Nanobody substitutions against the J domain of rsp1

The nanobody covered a helix and the adjoining loop on the J domain of the DnaJ-related protein rsp1 from Schizosaccharomyces pombe. The helix offered leucines and a valine bordered by basic side chains, and the loop added histidine, aspartate and arginine.

Target sequence: DYYTILGAESTSSYVEIRQQYLKLVLRYHPDRNPGREAEVLPQFQLIQKAHEVLKDPKLRELFDQRR

Starting nanobody: QVQLQESGGGLVQPGGSLRLSCIASGRTSSIADMGWFRQVPGKERTFVSGITWSGGSTYYVNSVKGRFTISRDRAKNTVYLQMNSLKPEDTAVYYCAAAERRDMDLYWGQGTQVTVSS

The predicted pose of the binder on its target:
Amino acid sequence: DYYTILGAESTSSYVEIRQQYLKLVLRYHPDRNPGREAEVLPQFQLIQKAHEVLKDPKLRELFDQRR
Amino acid sequence: QVQLQESGGGLVQPGGSLRLSCIASGRTSSIADMGWFRQVPGKERTFVSGITWSGGSTYYVNSVKGRFTISRDRAKNTVYLQMNSLKPEDTAVYYCAAAERRDMDLYWGQGTQVTVSS
């Protein structure tokens, strides 16, 4: 669930979703986590994917319909 | 409760350099990271670079690696972004950000314009 990945709600505005995305990009950036790059990379990729879907109003609508 | 003030933006030719500064004030003891984001009108604000405050570990978006260098002066609560080999695609408003240690919530500055144009 993309909302869970971002720590957001399905009712969140995009402003709230973007704020969650931007802080998670910092937390899970591989270079911010030296020695743990392989450990954090899967989560970083999930965060990027969730943002790509939820930032696009059309993709978000399709996702919401399916869930 | 953290206030951020950027400076150092301006107009520069391709290949040129600029140094951005951002001073933090207020409740600065809770800052975990400081960094820079940038935004082109009509587009999303995107990550550029960050630095962990206590450890000094630096991190960058791939498109600026080798060209931009982030640093900090903890005594002055200031972060710097040295931008070299500037390209027209670096044109944006650059925003300083500070991440709060507890949950990485972000505080933002007002932004400083960087324009790379011949």
């Amino acid at each position: 669930d993309y909302y869970t990945i971002l720590g957001a709600e399905s009712t969140s505005s995009y402003v709230e979703i973007r704020q969650q995305y931007l802080k998670l990009v910092l937390r899970y950036h591989p270079d911010r986590n030296p020695g743990r790059e392989a450990e954090v990379l899967p989560q970083f990729q999930l965060i990027q994917k969730a943002h790509e879907v939820l930032k696009d109003p059309k993709l978000r609508e399709l996702f919401d319909q399916r869930r | 409760q953290v206030q951020l003030q950027e400076s150092g933006g301006g107009l520069v030719q391709p290949g040129g350099s600029l140094r951005l500064s951002c001073i933090a004030s207020g409740r600065t003891s809770s800052i975990a990271d400081m960094g820079w984001f940038r935004q082109v009108p009509g587009k999303e604000r995107t990550f550029v670079s960050g630095i962990t405050w206590s450890g000094g570990s630096t991190y960058y978006v791939n498109s600026v690696k080798g060209r931009f260098t982030i640093s900090r002066d903890r005594a002055k609560n200031t972060v710097y972004l040295q931008m070299n080999s500037l390209k027209p695609e670096d044109t944006a408003v650059y925003y300083c950000a500070a991440a709060e240690r507890r949950d990485m919530d972000l505080y933002w500055g007002q932004g400083t314009q960087v324009t790379v144009s011949s």

All structures and effects on binding were computed with a model, and none was measured. At the start, the binder's framework residues Phe37, Phe47 and Trp108 together covered target Leu22, Val25 and Leu26, while its three binding loops, CDR1 to CDR3, reached the surrounding surface. Each mutant was compared with the parent sequence, meaning the best design up to that point.

The first mutant combined Thr58Ile in CDR2 with Asp103Pro in CDR3. The threonine had only grazed target Asp31, and the aspartate target Lys23. The pair was predicted to destabilize the complex greatly. No reliable binding arrangement emerged, and such marginal contacts did not explain the loss, although proline may have distorted CDR3 by restricting its backbone.

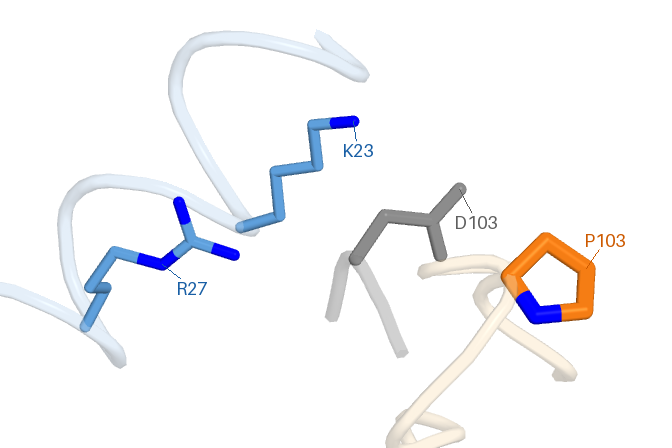
Asp103Pro is overlaid on the parent structure near target Lys23 and Arg27, with the old side chain gray, the new one orange and target residues blue. Only one of the repeated predictions is pictured each time, with dashes for its possible hydrogen bonds; only those that persist from model to model count as bonds in the text.

Tyr59Asn, Asp105Phe and Leu106Arg came next. In CDR2, Tyr59 had lain against target Leu26, His29, Asp31 and Arg32. In CDR3, Asp105 had formed a salt bridge with target Lys23, and Leu106 had rested on target Leu22 and Lys23. The modelled interaction became far weaker, with no dependable placement. Removing an acid and adding arginine beside a lysine probably traded attraction for repulsion, while asparagine offered less surface than the tyrosine ring.

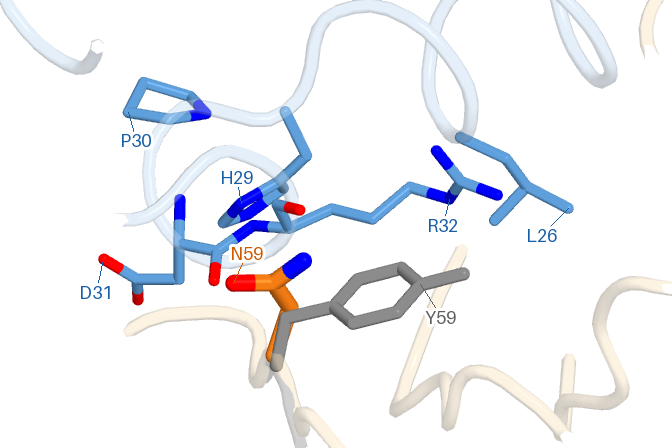
Tyr59Asn is overlaid on the parent structure beside target Leu26, His29, Asp31 and Arg32.

Tyr59Leu replaced the same ring, together with Met104Leu at a CDR3 residue that had touched target Leu26 and Arg27. A large destabilization was predicted, and the new contacts could not be established. Both side chains remained hydrophobic, which suggested that reach or shape mattered at one or both sites.

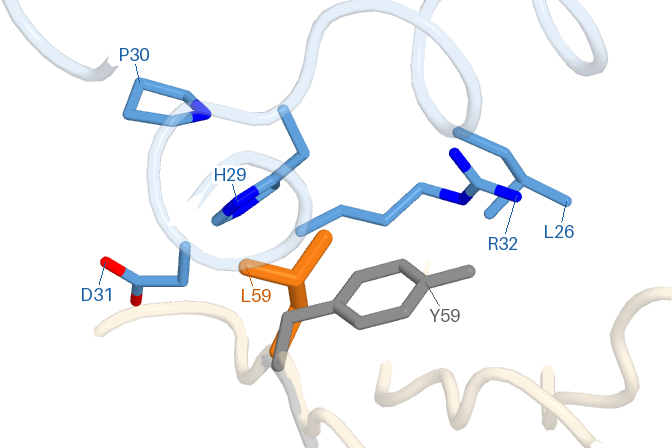
Tyr59Leu is superimposed on the parent structure near target Leu26, His29, Asp31 and Arg32.

Another mutant carried Asp33Trp in CDR1, Asp105Trp and Leu106Asp. The original aspartates had paired with target Arg32 and Lys23, respectively, and the leucine had lain along the helix. The modelled interaction weakened sharply, leaving the binder's position uncertain. Tryptophan could preserve neither salt bridge, and a charge beside target Leu22 was probably costly to bury.

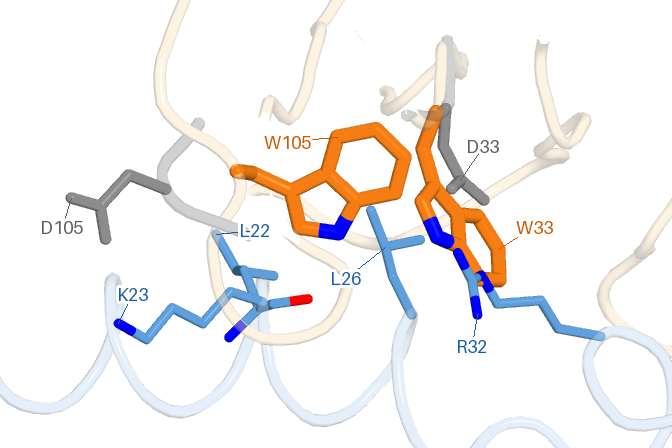
Asp105Trp and Asp33Trp are overlaid on the parent structure with target Leu22, Lys23, Leu26 and Arg32.

Asp33Pro, Tyr59Gln and Leu106Phe changed the acid paired with target Arg32, the ring against the target loop and the leucine on the helix. Together they were predicted to destabilize the complex severely. No trustworthy geometry was found, and a lost salt bridge, a constrained backbone or crowding by phenylalanine could each have contributed.

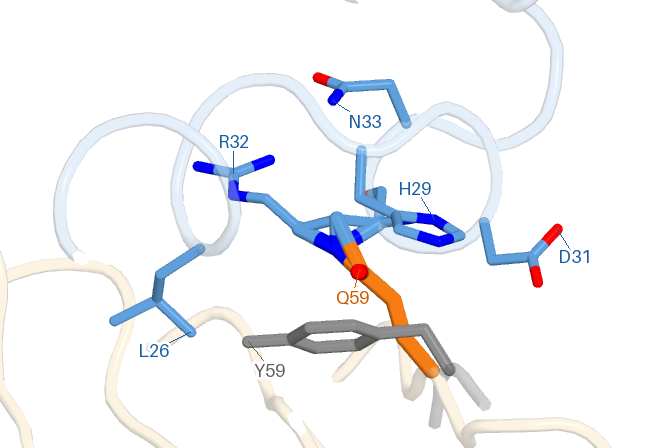
Tyr59Gln is shown with target Leu26, His29, Asp31, Arg32 and Asn33.

Tyr59Trp was paired with Ala99Ile in CDR3. The tyrosine had spanned the junction of the target's helix and loop, while the alanine had scarcely reached target Leu26. The modelled interaction got stronger, and this mutant became the parent sequence. Trp59 kept the tyrosine's partners and added a hydrogen bond to the backbone of target Leu26, while Ile99 nestled against target Lys23, Leu26 and Arg27. Backbone hydrogen bonds also appeared from binder Met104 to target Lys23 and from binder Leu106 to target Gln19, although some packing was lost, including that of Met104 against target Leu26. Isoleucine probably filled space that alanine had left open, and the indole offered a suitably placed hydrogen-bond donor, but their contributions could not be separated.

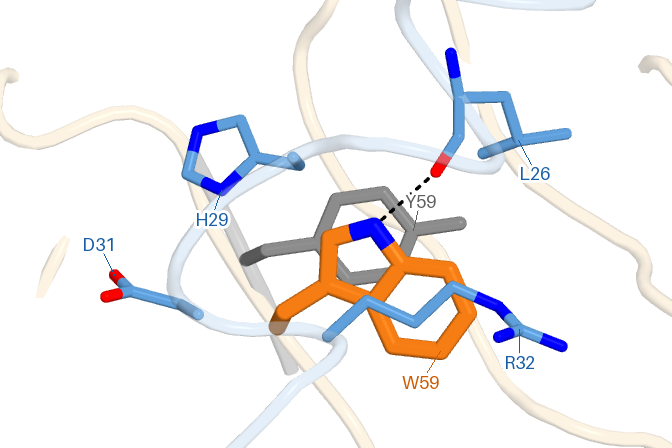
Tyr59Trp is shown beside target Leu26, His29, Asp31 and Arg32.

Thr52Ser, Asp105Asn and Leu106Trp were made on that background. Thr52 in CDR2 had brushed target Arg32, Asp105 had hydrogen-bonded to target Gln19, and Leu106 had fitted among target Gln19, Leu22 and Lys23. The predicted complex was much less stable and had no well-defined arrangement. Tryptophan may have been too bulky for the leucine's site, though the two milder substitutions could also have mattered.

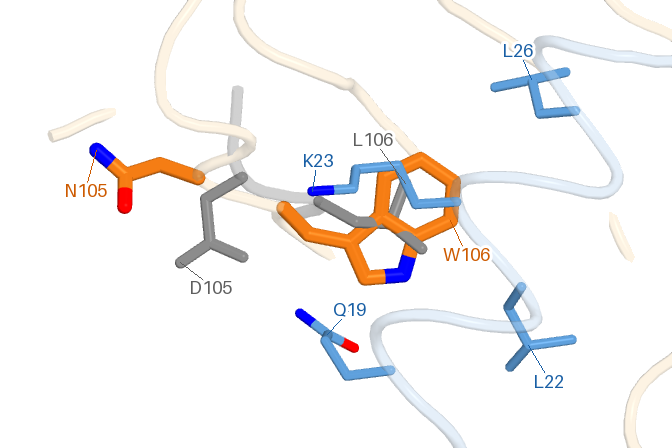
Leu106Trp and Asp105Asn are superimposed on the parent structure near target Gln19, Leu22 and Lys23.

The next mutant joined Asp33Gly, Ile99Thr and Leu106Phe, altering the salt bridge to target Arg32 and two aliphatic contacts with the helix. A far weaker modelled interaction resulted. The binder could not be placed reliably, but glycine removed the charge, and threonine probably covered target Leu26 less well than isoleucine.

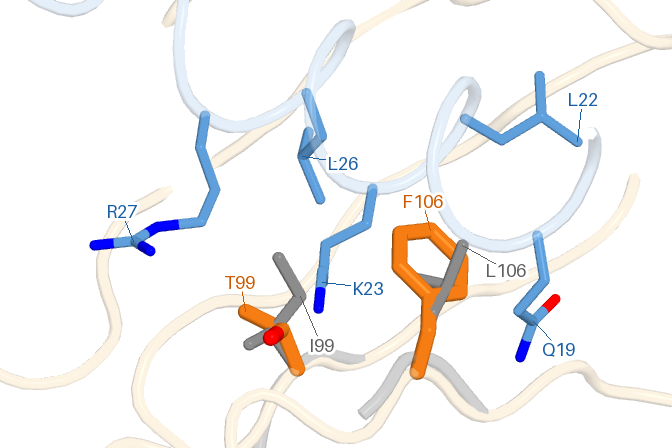
Leu106Phe and Ile99Thr are overlaid on the parent structure with target Gln19, Leu22, Lys23, Leu26 and Arg27.

Ala32Glu, Thr52Trp and Trp59Arg were then tried together. Binder Ala32 in CDR1 had lacked a steady contact, Thr52 had only skimmed target Arg32, and Trp59 had held target Leu26 and the loop. The combination was predicted to stabilize the complex, and all three substitutions entered the parent sequence. Binder Glu32 formed a salt bridge with target Arg32, Trp52 leaned against that arginine, and binder Ser57 hydrogen-bonded to its backbone. Arg59 retained the hydrogen bond to the backbone of target Leu26 but brought a positive charge close to target Arg32. The new acid and aromatic ring may have outweighed that repulsion, so arginine was not shown to be better than tryptophan on its own.

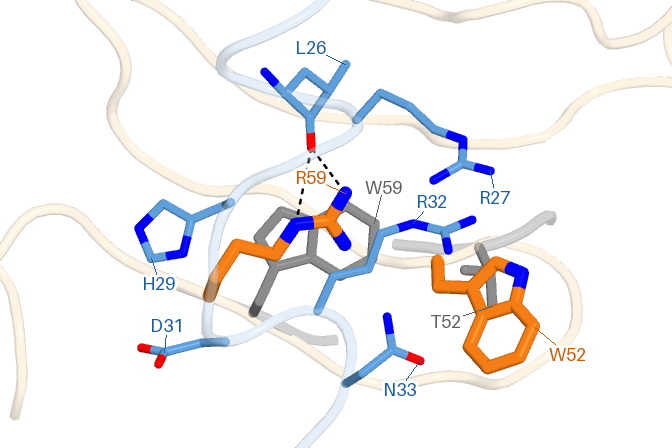
Trp59Arg and Thr52Trp are shown with target Leu26, Arg27, His29, Asp31 and Arg32.

Gly35Phe, Arg59His and Leu106Phe followed. Gly35 in CDR1 had made only glancing contact with target Leu26, Arg59 had bonded to that residue's backbone, and Leu106 had occupied its helix site. The modelled interaction grew much weaker, and no convincing placement remained. Histidine may have been too short for the hydrogen bond, and either phenylalanine could have crowded the interface.

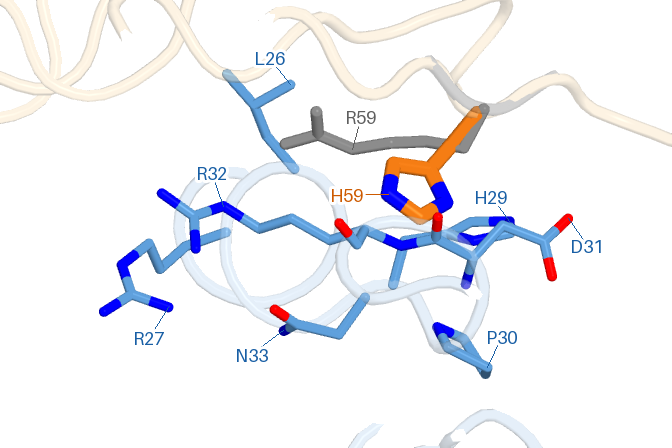
Arg59His is overlaid on the parent structure near target Leu26, Arg27, His29, Asp31 and Arg32.

Gly35Leu, Ile99Gln and Leu106Asn changed the same glycine and two side chains that had covered the helix between target Gln19 and Arg27. They were predicted to destabilize the complex heavily. Without a credible structure the cause was uncertain, but polar amides probably suited this largely nonpolar surface poorly.

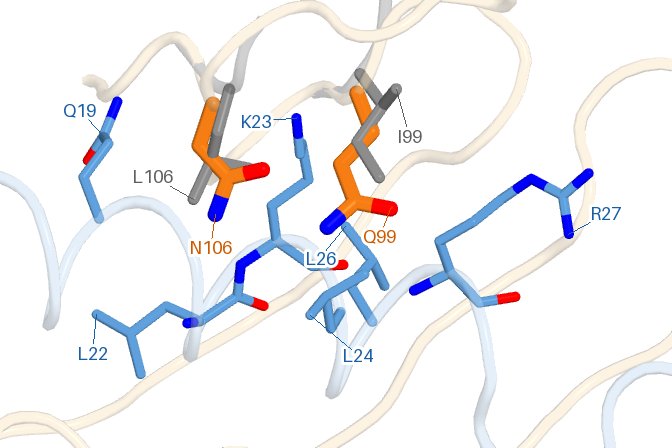
Ile99Gln and Leu106Asn are superimposed on the parent structure with target Gln19, Leu22, Lys23, Leu26 and Arg27.

Arg59Leu and Leu106Trp replaced the hydrogen-bond donor to target Leu26 and the leucine beside target Leu22. Predicted stability fell steeply, and the contacts were unresolved. A leucine side chain could not donate that bond, and tryptophan may again have been too large.

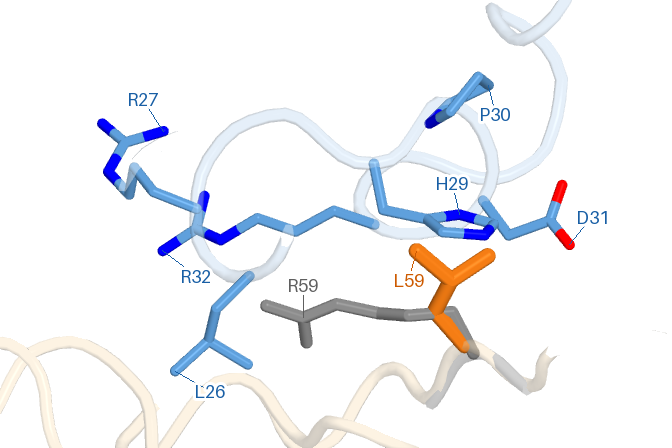
Arg59Leu is overlaid on the parent structure beside target Leu26, Arg27, His29, Asp31 and Arg32.

Trp52Leu and Leu106Ser exchanged the ring against target Arg32 and the leucine among target Gln19, Leu22 and Lys23. The modelled interaction was far weaker, with no settled orientation. Both replacements were smaller and probably left target surface uncovered.

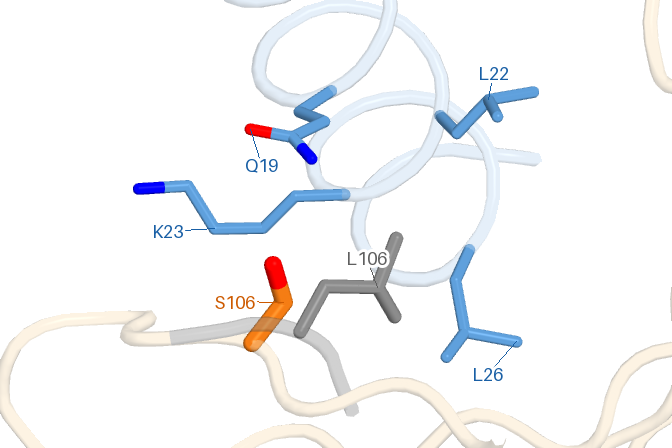
Leu106Ser is shown with target Gln19, Leu22, Lys23 and Leu26.

Ile99Met and Leu106Glu altered two CDR3 residues that had both touched target Lys23. This pair was predicted to destabilize the complex greatly and gave no reliable contacts. Although glutamate could in principle have paired with the lysine, that prospect apparently did not repay the loss of branched hydrophobic side chains.

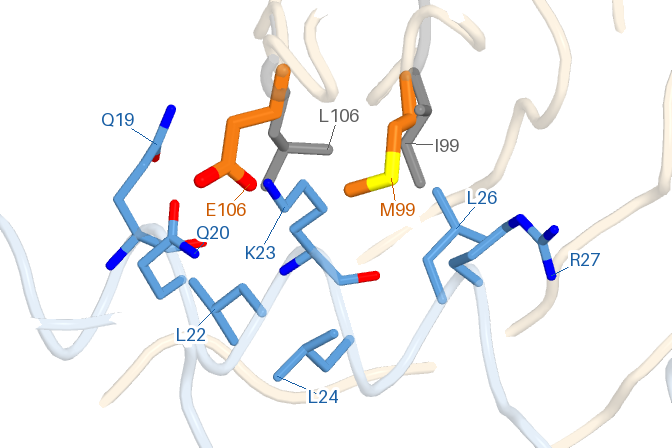
Leu106Glu and Ile99Met are overlaid on the parent structure near target Gln19, Leu22, Lys23, Leu26 and Arg27.

Met34Pro, Ser57Thr and Ala97Leu placed a substitution in each binding loop. Binder Met34 and Ala97 had lightly touched target Leu26, while Ser57 had bonded to the backbone of target Arg32 and rested against target Pro34. The modelled interaction weakened drastically, and the geometry became uncertain. Proline may have disturbed the nanobody's fold, or the larger side chains may not have fitted.

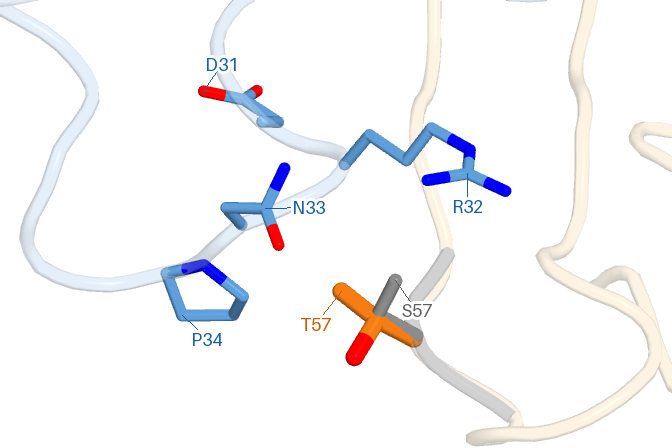
Ser57Thr is superimposed on the parent structure beside target Asp31, Arg32, Asn33 and Pro34.

Ser29Phe and Asp33Asn in CDR1 were combined with Glu100Asp in CDR3. Binder Ser29 and Glu100 had made no lasting contact, whereas Asp33 had touched target Leu26 and formed a salt bridge with target Arg32. The mutant was predicted to stabilize the complex, and its substitutions were kept. Binder Asn33 retained only the contact with target Leu26, and Phe29 and Asp100 found no steady partners. Binder Glu32 switched its salt bridge from target Arg32 to Arg27, Phe37 gained contact with target Val25, and Glu44 left target Tyr14. Neutralizing position 33 may have favored this rearrangement, but the contacts did not clearly explain the gain.

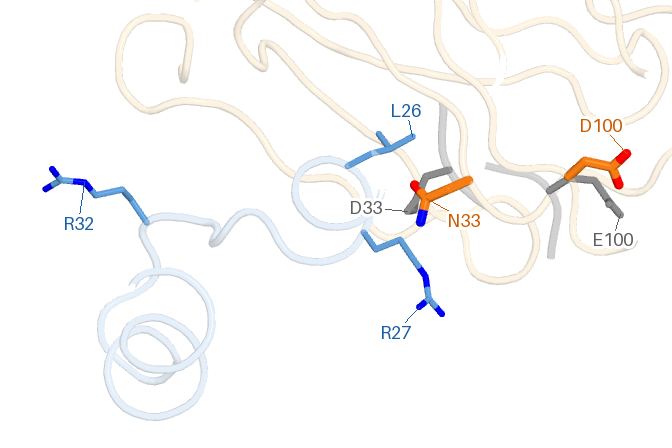
Asp33Asn and Glu100Asp are shown with target Leu26, Arg27 and Arg32.

That mutant was the best overall, carrying Ser29Phe, Ala32Glu, Asp33Asn, Thr52Trp, Tyr59Arg, Ala99Ile and Glu100Asp. Its modelled interaction was far stronger than that of the starting nanobody, and its interface was predicted with moderate confidence.

Final nanobody: QVQLQESGGGLVQPGGSLRLSCIASGRTFSIENMGWFRQVPGKERTFVSGIWWSGGSTRYVNSVKGRFTISRDRAKNTVYLQMNSLKPEDTAVYYCAAIDRRDMDLYWGQGTQVTVSS

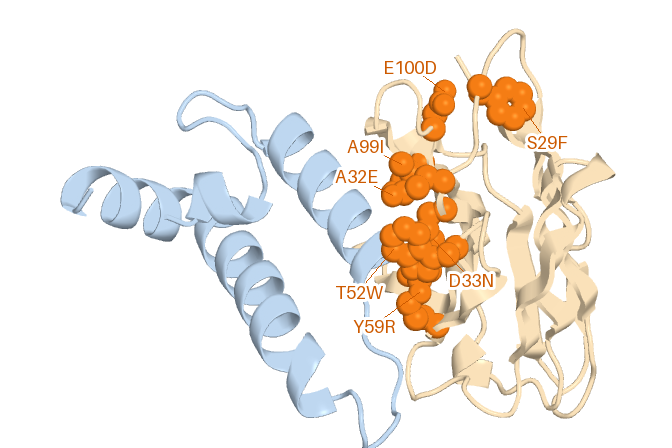
The whole final complex is shown with the target pale blue, the binder pale orange and the side chains that differ from the start as orange spheres.

The predictions favored a close hydrophobic cover over target Leu22, Val25 and Leu26, supplied by binder Phe37, Phe47, Trp108, Ile99 and Leu106, with backbone hydrogen bonds from CDR3 to target Gln19 and Lys23. At binder position 59, they favored a long hydrogen-bond donor, tryptophan or arginine, that reached the backbone of target Leu26. Around this core, an acid at binder position 32 and an aromatic ring at 52 suited the target's arginines, both finally meeting Arg27, while binder Lys65 and Glu44 paired with target Asp31 and Lys55. Binder position 33 accepted aspartate or asparagine, so its charge appeared dispensable.

The predictions disfavored mutants with aromatic, polar or charged replacements for Leu106, shorter side chains at 59, bulk at 35, or proline in the binding loops, as well as those that replaced Ile99 or Asp105. Because every mutant carried several substitutions, these preferences remained inferences from combinations, with retention of Leu106 the most often supported.